Interviewer: The target is a BolA family transcriptional regulator from Gammaproteobacteria: MSIQQSINASLKESFNPTELIIKNQSHLHKNHDEYRENSHFSVTIVSKCFEGISRINRHKMVYNSLRALLKKNIHALKIKAMTPQEYS

The starting binder is a nanobody: QVQLVEYGGGSVQAGGYLRLSCVASGSTFTIIYNGWYRQAPGKERELVASITDDGSTDYADSVKGRFTISRDNAKNTVYLQMNSLKPEDTAVYYCAAIVFRDELSLYWGQGTQVTVSS

The two are predicted to dock like this:
Amino acid sequence: MSIQQSINASLKESFNPTELIIKNQSHLHKNHDEYRENSHFSVTIVSKCFEGISRINRHKMVYNSLRALLKKNIHALKIKAMTPQEYS
Amino acid sequence: QVQLVEYGGGSVQAGGYLRLSCVASGSTFTIIYNGWYRQAPGKERELVASITDDGSTDYADSVKGRFTISRDNAKNTVYLQMNSLKPEDTAVYYCAAIVFRDELSLYWGQGTQVTVSS
């Protein structure tokens, strides 16, 4: 299972999102000395699970669901967690 | 933009000790995770120790009982106390932080060399 597939599976299981957008942006950095395939991800996750939860706490929830993956060789990760109302 | 800068690396004899620090600077942010990672030549970067903002810690088995991670939130600084150093601990040590501002972002320091001679 690829790192991207693992992120997708974990977030779907934990949050049942209405939208989940994962972009692998590693190719935008391939001219860097530190280029590595599957190293740069941008994630937008939209879920009702975040309703009534502060922005920092919803992002901590997402961090916790991805802890094992973040121990691995992910060089850059950006995550934005939104409610369906914020997304629309 | 958050910058992480590691301090405290150097050379020491086996059985010695070093204390690393990593200072985070930049615009207003909240650090939710700090980690120390290391990379020896020809090897993959590995997690050494981590600490979350609630104080929970985790350690690699190879350093348990010898290394201690701690943080000073007022100074945005994370420390790694390394005792009973072994030649196998020789590596470049990197500080990492997961930071919240408007989104979560992972930042890395430039690294500091630790060399343990027998």
């Amino acid at each position: 299972m690829s790192i991207q597939q693992s992120i997708n599976a974990s977030l779907k299981e934990s949050f049942n999102p209405t939208e989940l957008i994962i972009k692998n942006q590693s190719h935008l950095h391939k001219n860097h000395d530190e280029y590595r395939e599957n190293s740069h991800f941008s994630v937008t996750i939209v879920s009702k699970c975040f309703e009534g939860i502060s922005r920092i706490n919803r992002h901590k929830m997402v961090y916790n669901s991805l802890r094992a993956l973040l121990k691995k060789n992910i060089h850059a990760l950006k995550i934005k967690a939104m409610t369906p109302q914020e997304y629309s | 933009q958050v910058q992480l800068v590691e301090y405290g690396g150097g050379s020491v004899q086996a059985g010695g000790y070093l204390r690393l620090s990593c200072v985070a600077s930049g615009s207003t942010f909240t650090i939710i995770y700090n980690g120390w990672y290391r990379q020896a030549p020809g090897k993959e970067r590995e997690l050494v120790a981590s600490i979350t903002d609630d104080g929970s810690t985790d350690y690699a088995d190879s350093v348990k009982g010898r290394f201690t991670i701690s943080r000073d939130n007022a100074k945005n600084t994370v420390y790694l106390q390394m005792n009973s150093l072994k030649p196998e601990d020789t590596a470049v040590y990197y500080c990492a932080a997961i930071v919240f501002r408007d989104e979560l972002s992972l930042y890395w320091g430039q690294g500091t060399q630790v060399t343990v001679s027998s």

How does it sit?

Designer: Every structure and binding effect here is a computed prediction, not a measurement. Numbering is sequential along each chain, without an antibody scheme. In the binder's CDR3 loop, L104 and L106 pair backbones with target strand residues I79 and L77. Binder I32, Y33, I98 and L104 gather around the target's helical Y63, while binder D53, D58 and D102 form salt bridges with target K60, K71 and K80.

Interviewer: Call the running best the template. In CDR3, F100 rests on target R55, I56 and H59, and L104 on H59, Y63 and I79. Does F100L with L104I improve affinity?

Designer: No, predicted affinity is far poorer. No reliable bound arrangement emerges, and I can't separate the swaps' effects.

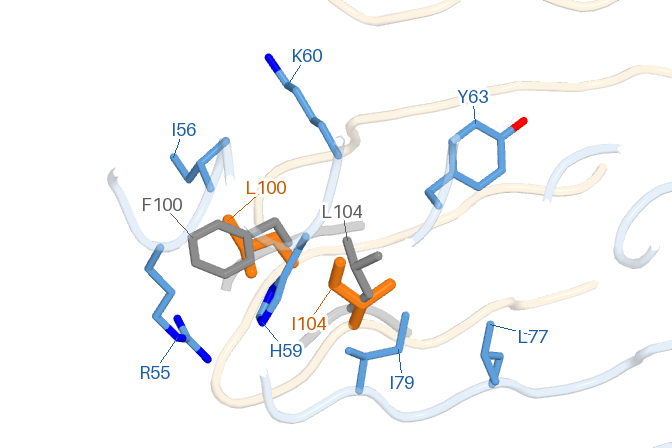
F100L and L104I near target R55, H59, Y63 and I79, with old side chains gray, new ones orange and target residues blue. Dashes in these pictures mark polar contacts in a single prediction; some don't hold up in repeat predictions, and the text doesn't count them.

Interviewer: L104M alone changes that leucine against target H59, Y63 and I79. Its effect on binding?

Designer: Negative, as modelled. Methionine keeps those contacts and the backbone bond, but binder I32 loses target Y63. Leucine's branched shape may support the surrounding packing better.

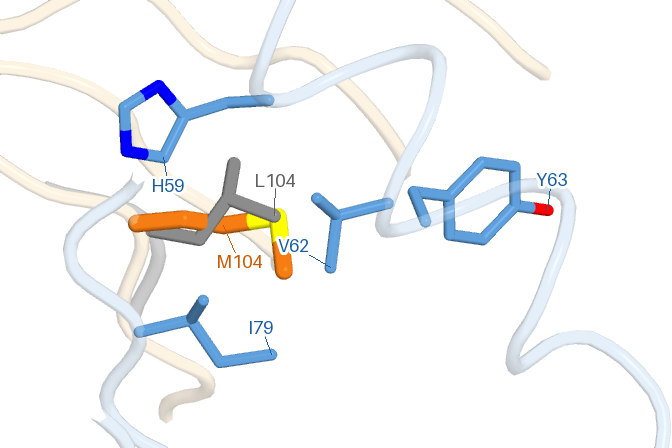
L104M beside target H59, V62, Y63 and I79.

Interviewer: Y33 in CDR1 lies against target Y63, which T52 in CDR2 only grazes. What are Y33F and T52V together likely to do to binding?

Designer: Likely enhance it, and this design becomes the template. F33 and V52 both pack against Y63, and the binder's framework Y37 gains a hydrogen bond to target L70's backbone. Each swap removes a hydroxyl, so a greasier surface may suit Y63's ring, though neither earns the credit alone.

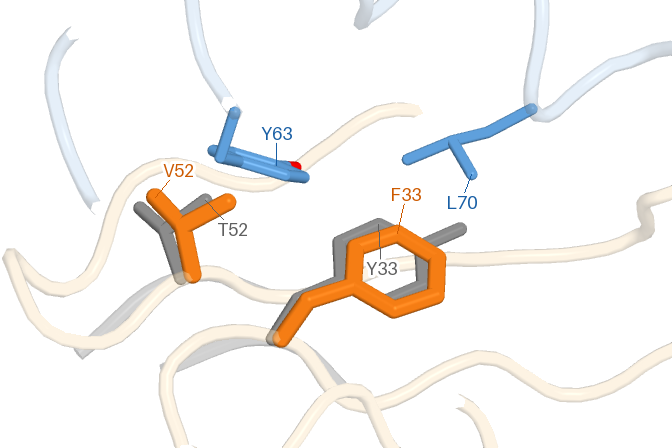
Y33F and T52V with target Y63 and L70.

Interviewer: F33L replaces the new phenylalanine on target Y63. Stronger or weaker binding?

Designer: Much weaker, by prediction. Leucine still reaches Y63, and binder Y37 gains target K71, but binder I32 and V52 lose Y63, and I98 loses target L70. A broad ring at 33 seems to hold this cluster together.

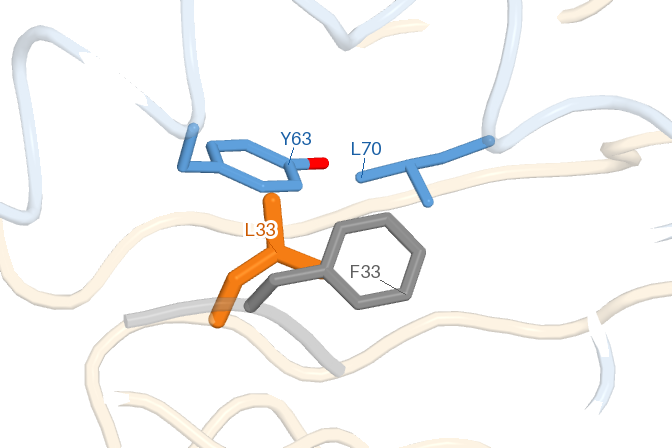
F33L next to target Y63 and L70.

Interviewer: D58 in CDR2 makes a salt bridge with target K71, and L106 pairs backbones with target L77. Is D58Y with L106N a gain-of-binding design?

Designer: No, it is predicted to lose heavily, with no dependable placement on the target. Removing the charge pair or putting a polar group at 106 could be responsible.

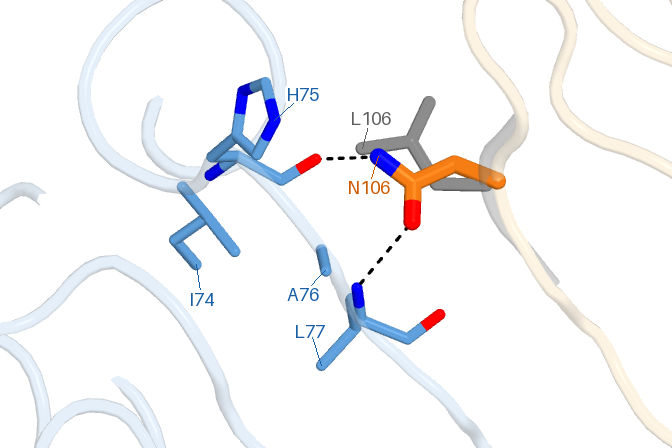
L106N beside target I74, H75, A76 and L77.

Interviewer: In the template, CDR3's D102 has a salt bridge to target R55 and backbone hydrogen bonds with R55 and K80. Does D102R give better affinity?

Designer: No, poorer computed affinity. Arginine gives up those bonds and only brushes target H59. A positive charge probably sits badly between the target's arginine and lysine.

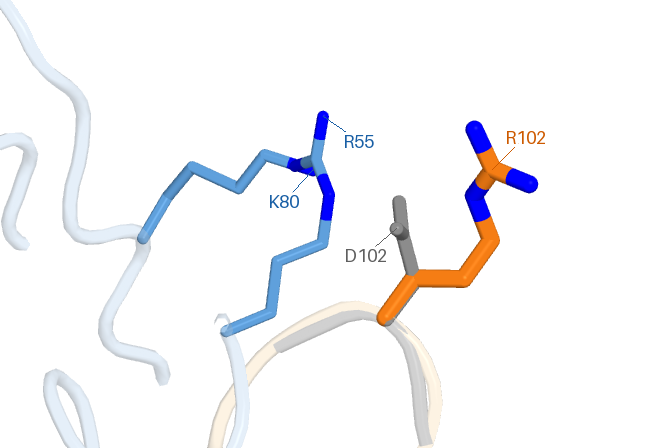
D102R with target R55 and K80.

Interviewer: What's the effect of L104E, at the leucine touching target H59, Y63 and I79?

Designer: Strongly negative for predicted binding, and the complex is uncertain. Burying a carboxylate means stripping away its water, a cost this largely nonpolar spot probably can't repay.

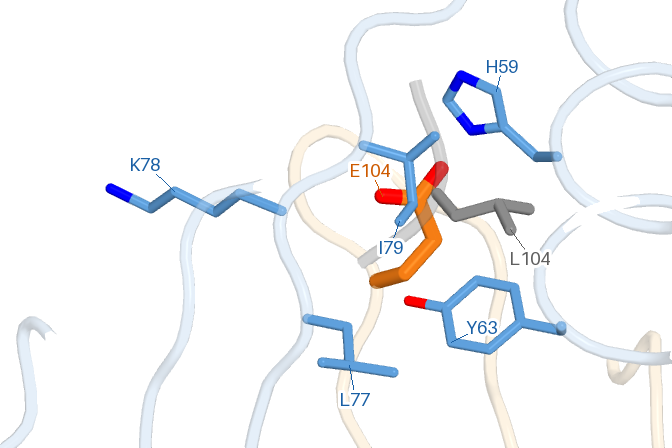
L104E among target H59, Y63 and I79.

Interviewer: I32 in CDR1 touches target I56, K60 and Y63. What's I32W likely to do to binding?

Designer: Likely diminish it. Tryptophan adds target H59, and contacts appear elsewhere with target K71 and I74. But binder T30 loses target I56, V52 loses Y63, and Y37's bond moves from target L70 to K71. The bulky ring may shift the whole binder, so added contacts needn't mean a better fit.

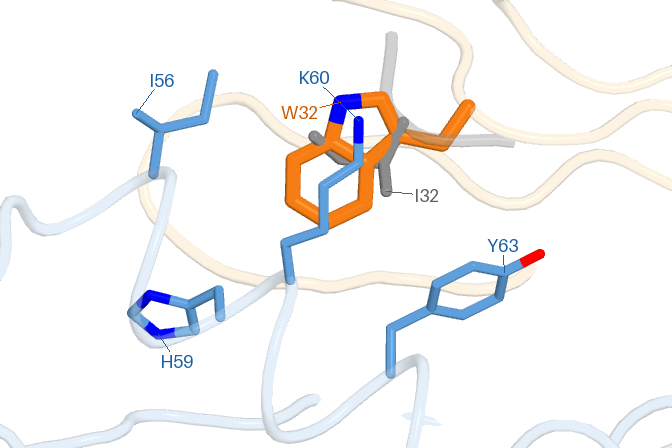
I32W against target I56, H59, K60 and Y63.

Interviewer: In CDR3, I98 leans on target Y63 and L70, while S105 skims target L77 and K78. With I98L and S105N, is binding stronger or weaker?

Designer: Far weaker in the prediction, with no trustworthy pose to explain it. Isoleucine's branching near the backbone might matter at 98, but the asparagine could equally be the cause.

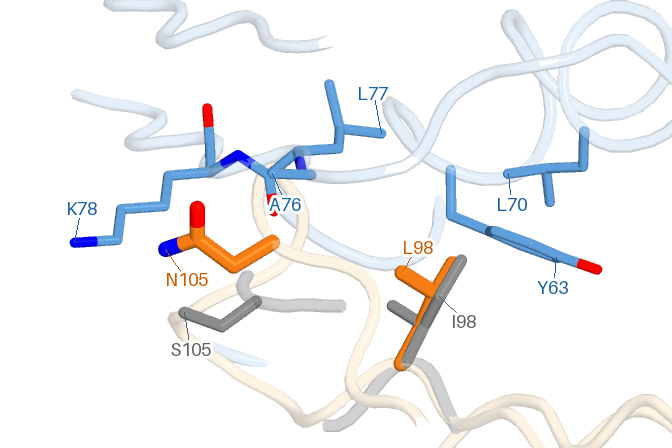
I98L and S105N laid onto the earlier design's pose, near target Y63, L70, L77 and K78.

Interviewer: L104Q puts an amide where leucine meets target H59, Y63 and I79. Should that count as a gain of binding?

Designer: No, a large loss is expected, and the binder finds no convincing position. Glutamine is uncharged, which suggests that a long polar side chain is unwelcome here even without glutamate's charge.

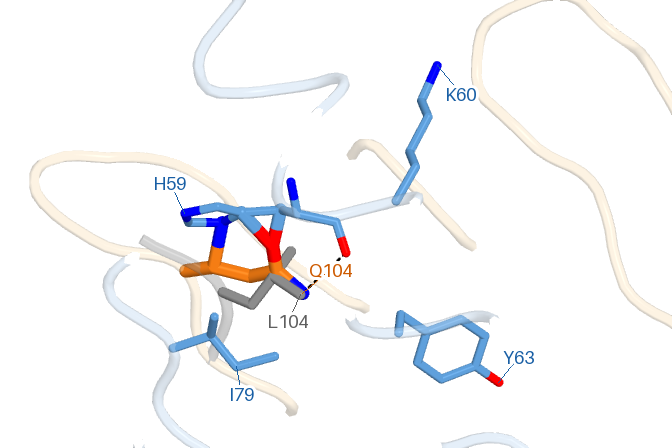
L104Q near target H59, K60, Y63 and I79.

Interviewer: CDR3's E103 lies along target K80, and L106 bonds to target L77's backbone. Does E103D with L106F improve affinity?

Designer: No, modelled affinity is far poorer. The shorter aspartate hardly reaches K80. Phenylalanine meets target L70, H75 and A76, but the L77 backbone bond goes, as does binder Y37's bond to L70. Disturbed strand pairing is a plausible cause, through either swap.

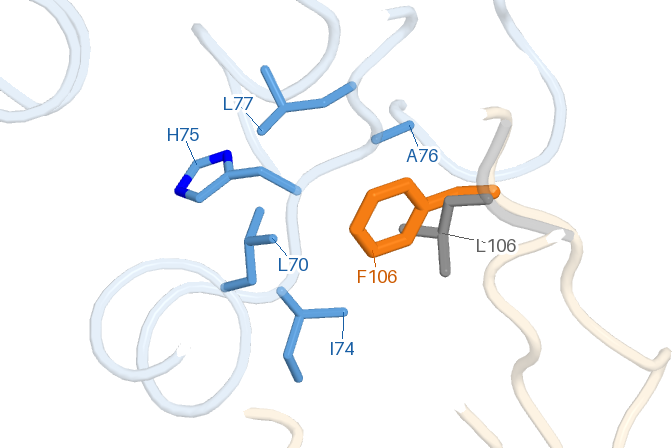
L106F with target L70, H75, A76 and L77.

Interviewer: F33S and L106S replace the ring on target Y63 and the leucine paired with target L77. Their effect on binding?

Designer: Very negative, as computed. The binder has no well-defined placement. Both serines remove hydrophobic bulk, which may be the problem, though their shares are unknown.

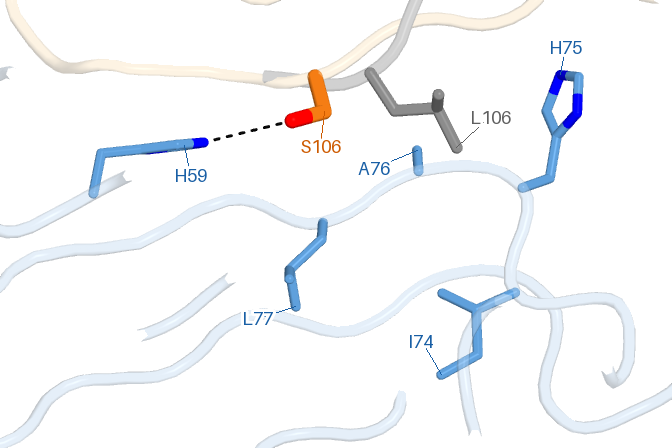
L106S near target I74, H75, A76 and L77.

Interviewer: CDR2's D53 forms a salt bridge with target K60, and L106 has its backbone bond to target L77. What are D53L and L106F likely to do?

Designer: Likely diminish binding greatly, leaving the pose in doubt. The lost charge pair may matter, but this is also another poor design containing F106.

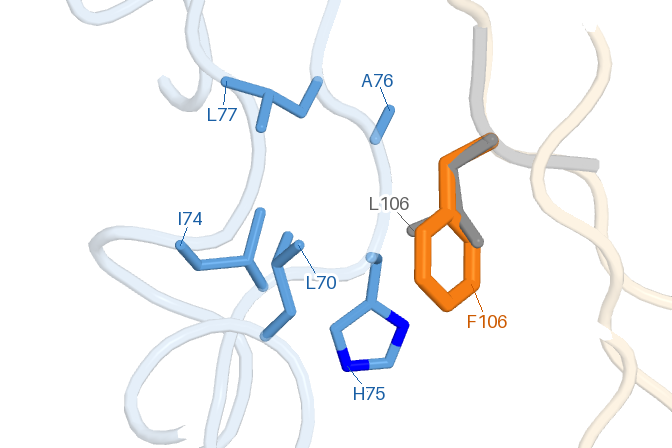
L106F beside target L70, I74, H75 and L77.

Interviewer: F33I puts isoleucine in place of the ring against target Y63. Stronger or weaker?

Designer: Predicted binding is much weaker, without a credible bound structure. As with leucine, being hydrophobic appears insufficient at 33 without a flat aromatic face.

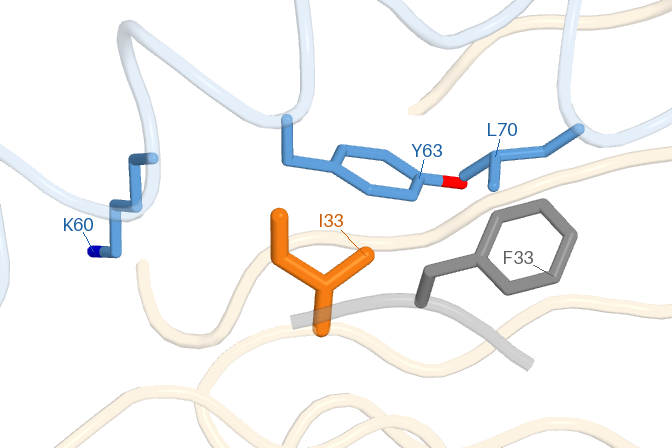
F33I with target K60, Y63 and L70.

Interviewer: And F33W, at that same contact with target Y63? Is it a gain-of-binding swap?

Designer: Yes, it gains predicted binding and joins V52 in the template. Tryptophan packs against Y63, hydrogen-bonds to it and extends to target L70. The larger ring apparently outweighs what goes at target K71: binder L47's packing and D58's salt bridge.

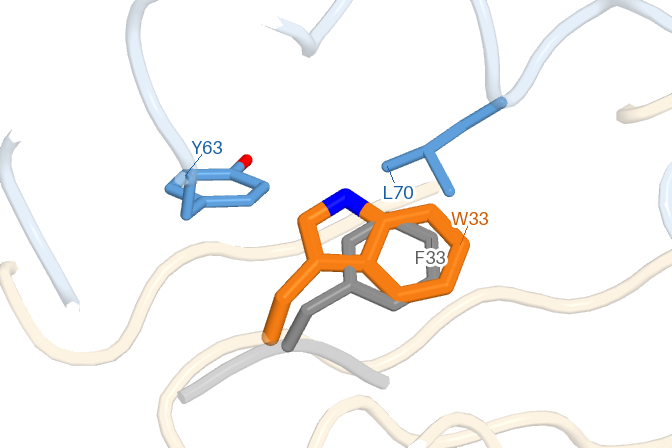
F33W beside target Y63 and L70.

Interviewer: Binder F100 covers target R55, I56 and H59. Does F100Y give better affinity than the template?

Designer: No, about equal in the prediction, so the template stays. Tyrosine keeps the same contacts, and its hydroxyl seems to add little. Binder W33's hydrogen bond to target Y63 disappears.

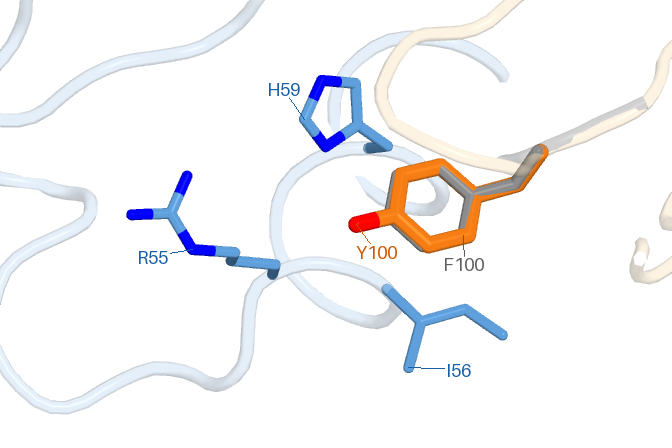
F100Y against target R55, I56 and H59.

Interviewer: F100S takes that ring away from target R55, I56 and H59. The effect?

Designer: Positive for computed binding, so S100 enters the template. Serine touches H59 and hydrogen-bonds to it. Binder I32, E103 and L104 gain target H59, I79 and V62 respectively, although W33's hydrogen bond and D102's salt bridge to target R55 are lost. A small polar residue may let the loop settle closer.

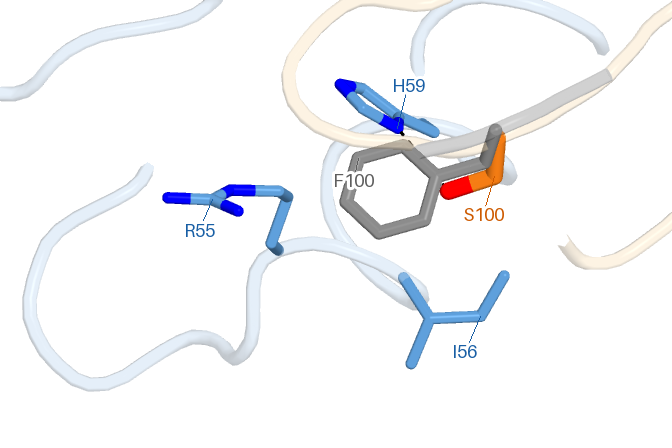
F100S near target R55, I56 and H59.

Interviewer: Binder L104 now nestles among target H59, V62, Y63 and I79. What's L104S likely to do to binding?

Designer: Likely diminish it. Serine keeps H59 and the backbone bond, and hydrogen-bonds to Y63, but stops packing against V62 and I79. Binder I32 and W33 also come off Y63. A new hydrogen bond probably can't replace the leucine's nonpolar bulk.

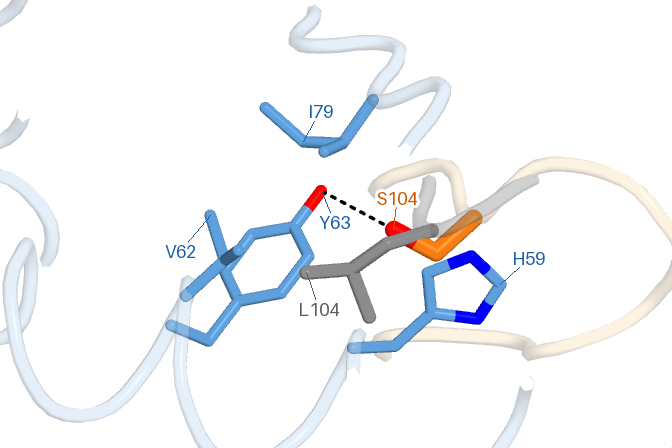
L104S among target H59, V62, Y63 and I79.

Interviewer: Binder S105 makes only glancing contact with target L77 and K78. Is binding stronger or weaker with S105Y?

Designer: Neither; it is predicted to be about equal, and the template keeps serine. Tyrosine lies against K78 and binder E103 gains a salt bridge to target K80, while L104 loses target Y63. Those changes may cancel.

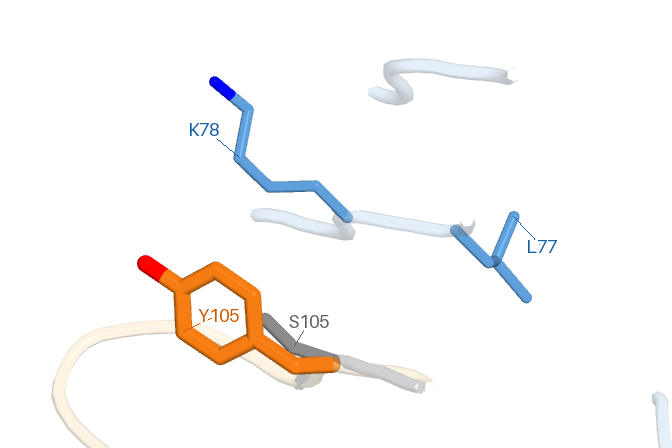
S105Y with target L77 and K78.

Interviewer: Which design comes out best overall?

Designer: The one carrying Y33W, T52V and F100S: QVQLVEYGGGSVQAGGYLRLSCVASGSTFTIIWNGWYRQAPGKERELVASIVDDGSTDYADSVKGRFTISRDNAKNTVYLQMNSLKPEDTAVYYCAAIVSRDELSLYWGQGTQVTVSS

Its predicted binding is far better than the starting design's, and its interface is modelled with confidence.

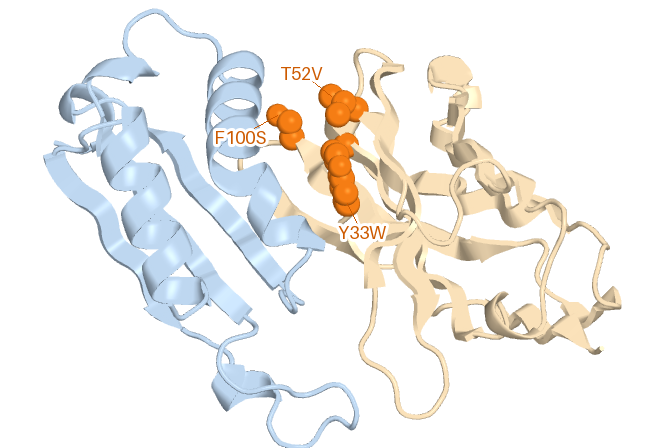
The whole final complex, target pale blue and binder pale orange, with the side chains from Y33W, T52V and F100S as orange spheres.

Interviewer: So what does this target want from a binder?

Designer: The predictions favor a hydrophobic cluster around target Y63 and L70, next to CDR3 backbone pairing with target L77 and I79. On the binder, they favor an aromatic at 33, preferably tryptophan, with valine at 52 as a companion whose own contribution is unknown. Leucine does best of the residues tried at 104, isoleucine beats tryptophan at 32, and a small serine at 100 suits target H59.

They argue against aliphatic replacements at 33, polar ones at 104 and a positive charge at 102. Keeping binder D53, I98 and L106 is prudent, though the evidence there comes only from paired swaps. Extra contacts seem to help little when they disturb the packing around target Y63.